# Editing a minibinder against 5-hydroxyisourate hydrolase

The starting design was a 63-residue minibinder that laid its second and third helices across strands and loops of a fungal 5-hydroxyisourate hydrolase. All structures and binding outcomes here were computed, not measured.

Target sequence: MATEKKPPITCHVLDTTIGKPGANIPVTLTLHPSSPSSTSTPQSFQSTTNSDGRVASWTPTPPPFTAPTPLETLFHQPGDQRWSLTFNTEEYFKGRGVETFFPEIEVKFVVREAQKGEHFHVPVLVGGFGYSTYRGS

Starting binder: MDEIERLLEAIISESTMPALKEFMRELRGAYRSIGFSPASRAQLRRTLRELLAKVREERRRAQ

This is the structural model for those sequences.
């Protein structure tokens, strides 16, 4: 098994309703277009949180007519970028019989040109009717 | 030491779950290094109080 390089964007979920990691939560990572008028499809990646509530790797969502761009290549393209992480928490809580106010939780953040050498870790404390997030280390 | 730090330390000390301890240590590091707004701190205090209560309840059940 080859050692996989740590991705430039990672996340971690704690389920505050039970005080345990939010395991098996589907997560979408999306790079948004630089212009709202762009007709291009946003580039995205899929993962699922592990038993520790972490996402440590991403699988590209295949575009319909082209090969997908690897995350590392896309992240290091020039210019400021707008990203989001979308946590499918409704299905997670529904499976546990827990009511939630949120159909999903989307965390938007910016990666500036000067920050392309940094790692972006996004922890989320998730409950049914509230959540908190911040930039981790 | 403020209440958020006291709550974090208590959860780290009293939990028997390594994954929760690790999350709390990471949160402690972030709390010390970045500025949380008063509203964010209030929400965090409530969340941490609830988490600590759950940790203590779980320990009582294990006895």

On binder helix 2, Phe23 sat against target His12, Val13, Leu14, Pro123 and Leu125, while Glu22 and Glu26 formed salt bridges with target Arg54. Binder Leu27, Ala30 and Phe36 gathered around target Tyr134. On helix 3, Thr47, Leu51 and Lys54 lay along the target's Thr16 to Ile18 loop. Each design was built from and compared with the best so far, called the reference.

## Leucine 20 to tyrosine, phenylalanine 23 to glutamate, lysine 54 to histidine

Modelled with the target, this variant seemed a far weaker binder. It had no reliable pose, so its contacts could not be read. A charge on the largely nonpolar patch beneath binder Phe23 was one plausible cost.

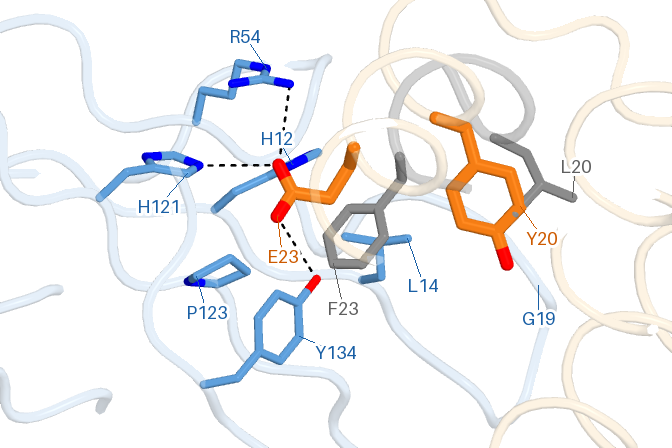
Phenylalanine 23 to glutamate and leucine 20 to tyrosine near target His12, Leu14 and Pro123, with old side chains gray, new ones orange and target residues blue. Only one of the repeated predictions is pictured each time, with dashes for its possible hydrogen bonds; a bond that most other predictions lack is treated as absent in the text.

## Glutamate 22 to lysine, leucine 51 to tyrosine, lysine 54 to methionine

Predicted affinity for this combination was severely compromised, and the binder's placement was uncertain. The edits reversed the charge facing target Arg54, enlarged a side chain resting on target Leu14 and Thr16, and removed a hydrogen-bond donor to the target's Thr17 backbone. Any of these could have contributed.

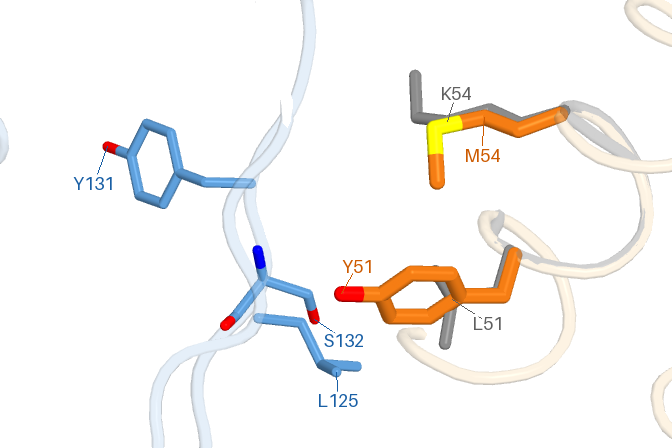
Leucine 51 to tyrosine and lysine 54 to methionine, with the old binder overlaid on the new pose, near target Leu125, Tyr131 and Ser132.

## Phenylalanine 23 to glycine

For glycine at 23, the model expected binding to fall sharply. It only grazed the patch the ring had covered. Binder Glu22 also lost its salt bridge, and binder Glu26 and Lys54 lost hydrogen bonds to target His12 and Thr17. Apparently little in this design compensated for the missing ring.

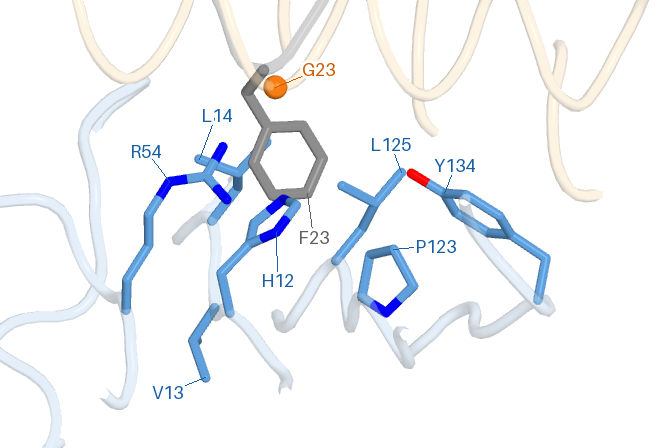
Phenylalanine 23 to glycine beside target His12, Val13, Leu14, Pro123 and Leu125.

## Glutamate 22 to asparagine, phenylalanine 23 to tyrosine, leucine 44 to tyrosine

With these edits, computed binding was greatly diminished. No trustworthy pose emerged to explain why. Losing the charge opposite target Arg54 may have hurt, as may adding bulk at 23 and at 44, where leucine had only brushed target Leu125.

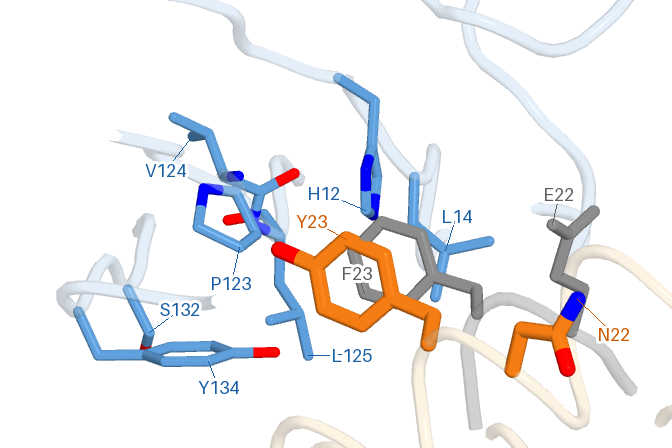
Phenylalanine 23 to tyrosine and glutamate 22 to asparagine near target His12, Leu14, Pro123 and Tyr134.

## Phenylalanine 23 to alanine, threonine 47 to asparagine, lysine 54 to glutamine

In the modelled complex, this variant looked a far stronger binder, and it became the reference. Binder Ala23 still touched target His12 and Leu14, and binder Gln54 stayed against target Thr17 and Ile18, though without lysine's hydrogen bond.

At 47, threonine had rested on target Thr16. Asparagine instead lay against target Leu125 and Tyr131, hydrogen bonding to the backbone of target Gly130 and to both backbone and side chain of target Ser132. An amide can donate and accept, which suits exposed backbone. That network may have outweighed the lost ring packing and binder Glu22's lost salt bridge, but the three edits were not separated.

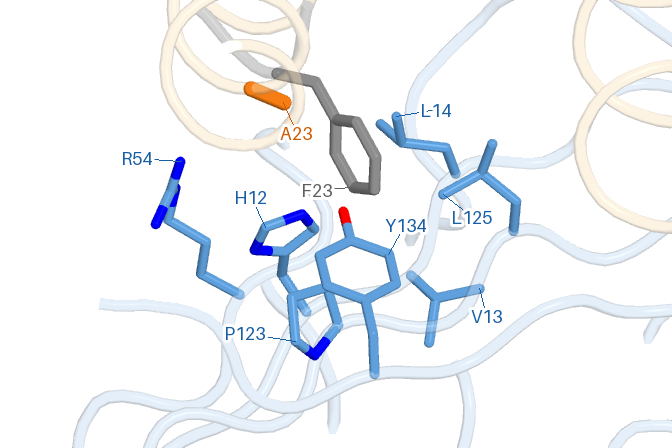
Phenylalanine 23 to alanine beside target His12, Leu14, Pro123 and Leu125.

## Asparagine 47 to aspartate

Aspartate at 47 badly compromised predicted affinity. It kept the bonds to target Ser132 but lost target Leu125 and the bond to the target's Gly130 backbone, plausibly because a carboxylate cannot donate. Nearby, binder Gln43 left target Gly130, and binder Glu50 lost its bond to target Thr16.

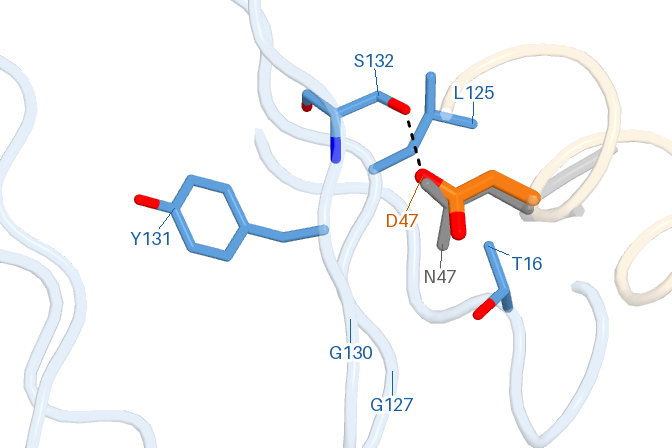
Asparagine 47 to aspartate among target Leu125, Gly130, Tyr131 and Ser132.

## Glutamate 50 to serine

Binding was expected to drop steeply with serine at 50. Glutamate had reached from helix 3 to lie against target Thr16 and Thr17, hydrogen bonding to the former. Serine bonded only to the target's Thr16 backbone, and binder Asn47 lost its backbone bonds, suggesting that the damage spread along the helix.

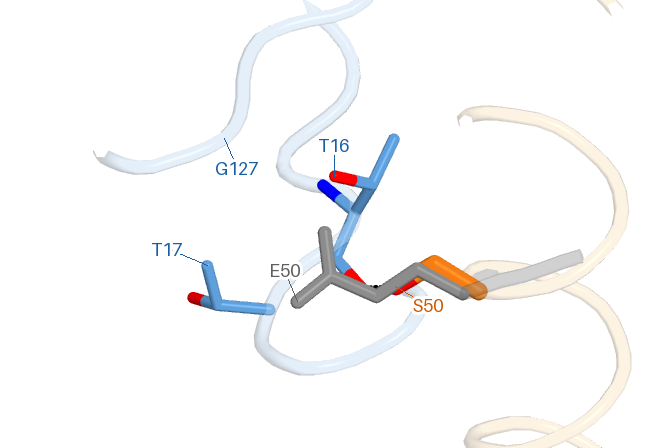
Glutamate 50 to serine near target Thr16, Thr17 and Gly127.

## Alanine 23 to leucine

Leucine at 23 left modelled binding much diminished. It touched target His12 and Leu14 just as alanine had. Despite gains on helix 3, binder Ala19 lost target Asp52, and binder Glu26 lost its bridge to target Arg54. The bulk may have displaced helix 2.

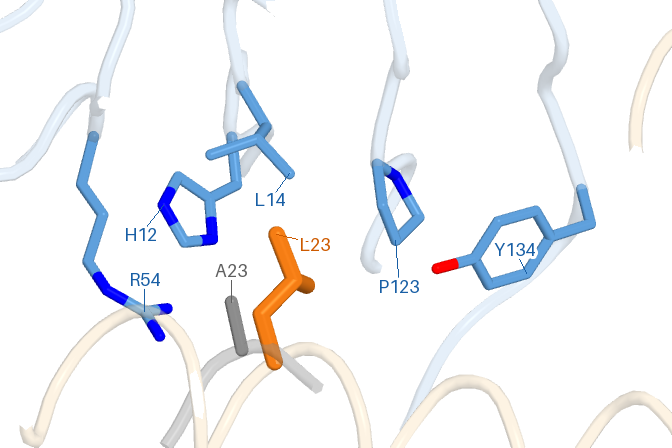
Alanine 23 to leucine beside target His12, Leu14 and Arg54.

## Alanine 19 to aspartate, asparagine 47 to serine, glutamine 54 to serine

This variant appeared to be a weaker binder when modelled. Binder Asp19 brought a negative charge close to target Asp52, where repulsion was likely. Binder Ser47 kept target Leu125 and a bond to target Ser132 but lacked asparagine's backbone bonds. New bonds from binder Ser54 to the target's Thr16 and Thr17 backbone evidently did not make up the difference.

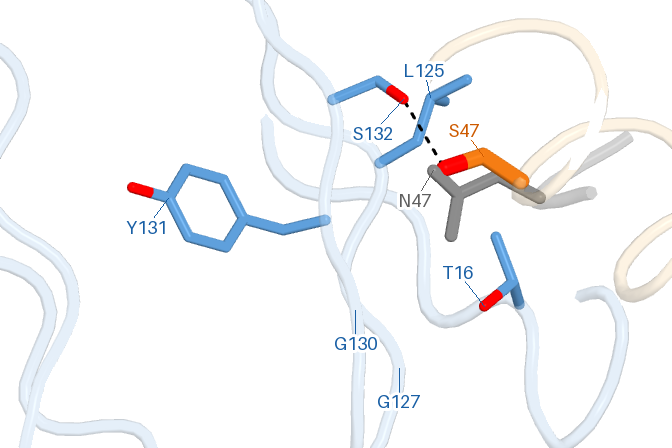
Asparagine 47 to serine among target Leu125, Gly130 and Ser132.

## Glutamate 22 to aspartate, asparagine 47 to serine, glutamate 50 to asparagine

Computed affinity was heavily compromised by this set. Position 22 hardly met target Arg54 before or after. The likelier costs lay on helix 3, where Ser47 again lacked the backbone bonds and Asn50 only skimmed target Thr16.

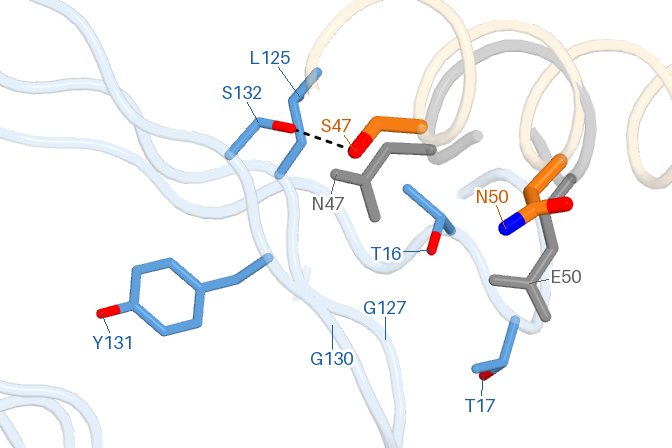
Asparagine 47 to serine and glutamate 50 to asparagine near target Thr16, Thr17 and Ser132.

## Glutamate 26 to aspartate

For aspartate at 26, the model expected binding to rise, and the edit was carried forward. Glutamate had paired with target Arg54. Aspartate instead nestled against target Gly136 and hydrogen bonded to the backbone and side chain of target Ser137. With charge unchanged, the shorter reach probably fitted this end of the target chain better.

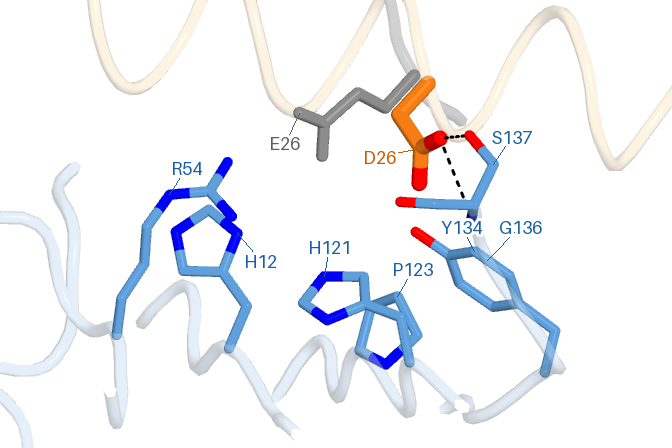
Glutamate 26 to aspartate near target Arg54, Gly136 and Ser137.

## Methionine 17 to aspartate, leucine 20 to valine, asparagine 47 to aspartate

With these edits, predicted binding was roughly preserved, and the reference stayed. Binder Asp17 kept target Pro21 but lost target Lys20, while position 20 traded target Leu14 for target Lys20 and Pro21. Binder Asp47 again lacked the bond to target Gly130. It had been costly alone, so the accompanying edits or binder Asp26 may have compensated; the contacts did not settle this.

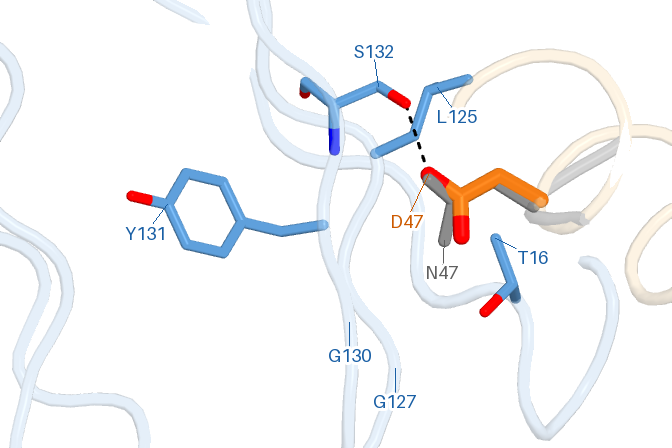
Asparagine 47 to aspartate beside target Leu125, Gly130 and Ser132.

## Glutamine 54 to alanine

The modelled alanine variant seemed no different as a binder and was not kept. It retained target Ile18 and gave up target Thr17, suggesting that the latter contact added little.

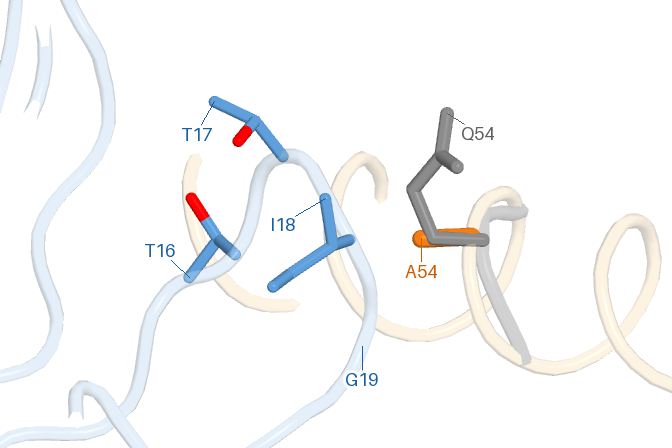
Glutamine 54 to alanine near target Thr17 and Ile18.

## Glutamine 54 to serine

Predicted affinity with serine at 54 was essentially unaltered, so glutamine remained. Serine touched target Ile18 and bonded to the backbone of target Thr16 and Gly19. Such bonds may merely replace those made with water.

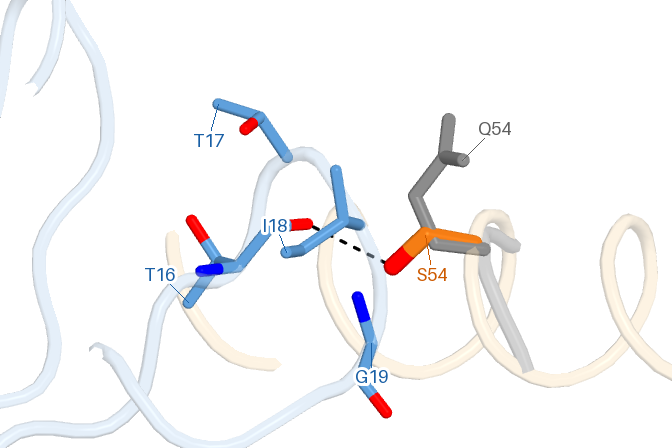
Glutamine 54 to serine along target Thr16 to Gly19.

## Alanine 23 to glycine

Binding was expected to rise with glycine at 23, and this design became the reference. Alanine had rested on target Leu14, whereas glycine made only glancing contact with target His12, Leu14 and Tyr134, so direct contacts did not explain the gain.

Glycine had been very costly in the starting design. Perhaps, once binder Asn47 and Asp26 supplied other anchors, clearance here mattered more than packing.

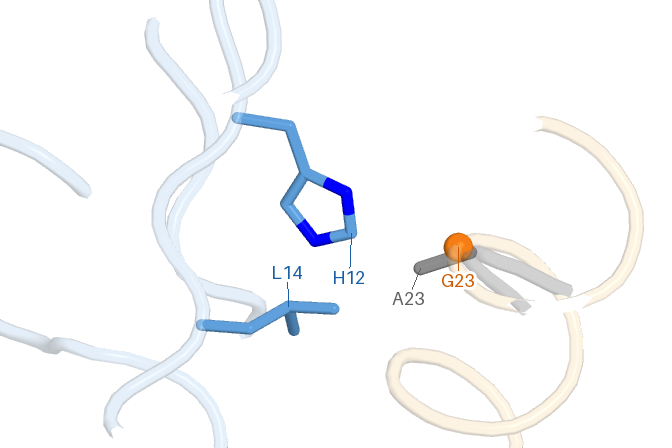
Alanine 23 to glycine beside target His12 and Leu14.

## Glutamate 50 to aspartate

Aspartate at 50 left computed binding about the same and was not adopted. It lost the hydrogen bond to target Thr16 and the contact with target Thr17. Given serine's earlier cost, charge may have mattered more than those contacts, although the reference had also changed.

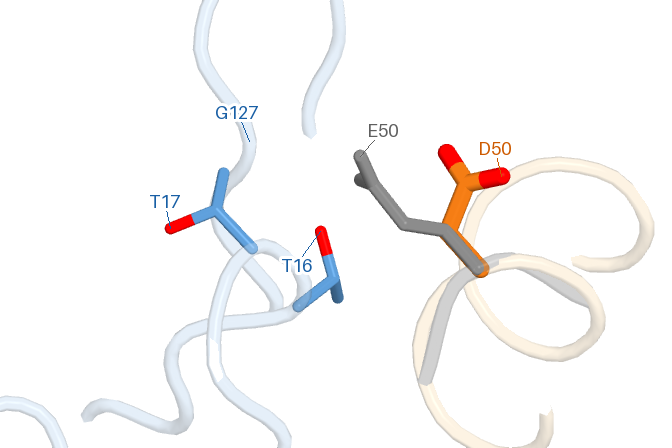
Glutamate 50 to aspartate near target Thr16, Thr17 and Gly127.

## Glutamate 22 to aspartate

Modelled in complex, this variant seemed about as strong as the reference, which was retained. Binder Glu22 had by now regained its salt bridge with target Arg54, which aspartate scarcely reached. Either the bridge contributed little, or new packing of binder Leu44 against target Leu125 offset its loss.

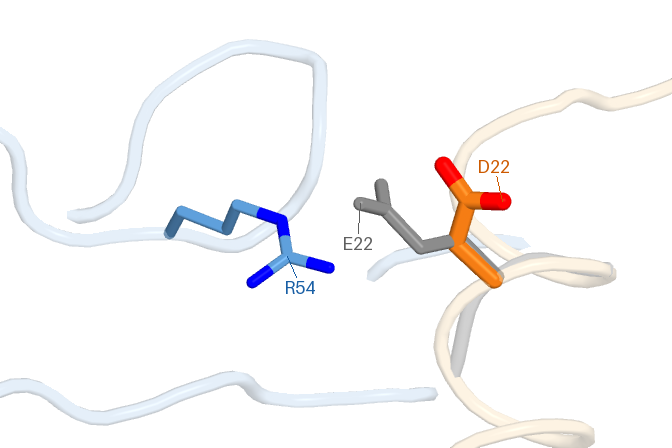
Glutamate 22 to aspartate opposite target Arg54.

## The final design and what the target wants

The best design carried phenylalanine 23 to glycine (by way of alanine), glutamate 26 to aspartate, threonine 47 to asparagine and lysine 54 to glutamine. It was predicted to bind far better than the start, with a confidently modelled interface.

Final binder: MDEIERLLEAIISESTMPALKEGMRDLRGAYRSIGFSPASRAQLRRNLRELLAQVREERRRAQ

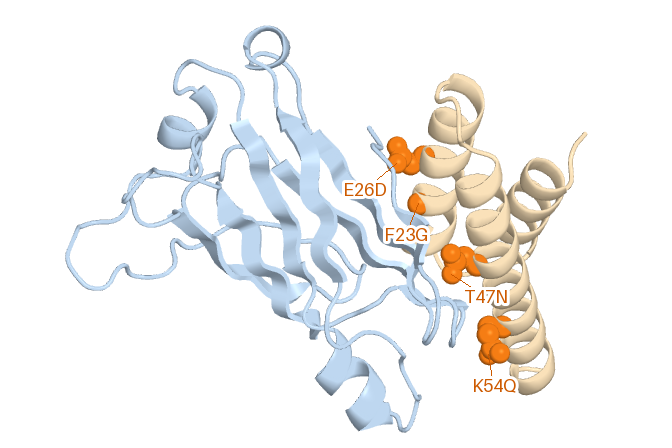
The final complex, with the target pale blue, the binder pale orange and side chains that differ from the start as orange spheres.

The predictions favored two polar anchors on the binder: asparagine at 47, facing target Gly130 to Ser132, and aspartate at 26, facing target Gly136 and Ser137. Around them, the binder kept nonpolar packing from Leu27, Ala30 and Phe36 on target Tyr134, though these positions were never varied. Position 50 did best with an acidic side chain, while 54 accepted glutamine, alanine or serine, and 22 accepted either acid.

At 23, the predictions favored glycine once both anchors were present, but penalized removing the starting ring on its own. They also argued against leucine at 23 and serine at 50, and generally against replacing the amide at 47. More tentatively, they disfavored placing like charges opposite target Asp52 or Arg54.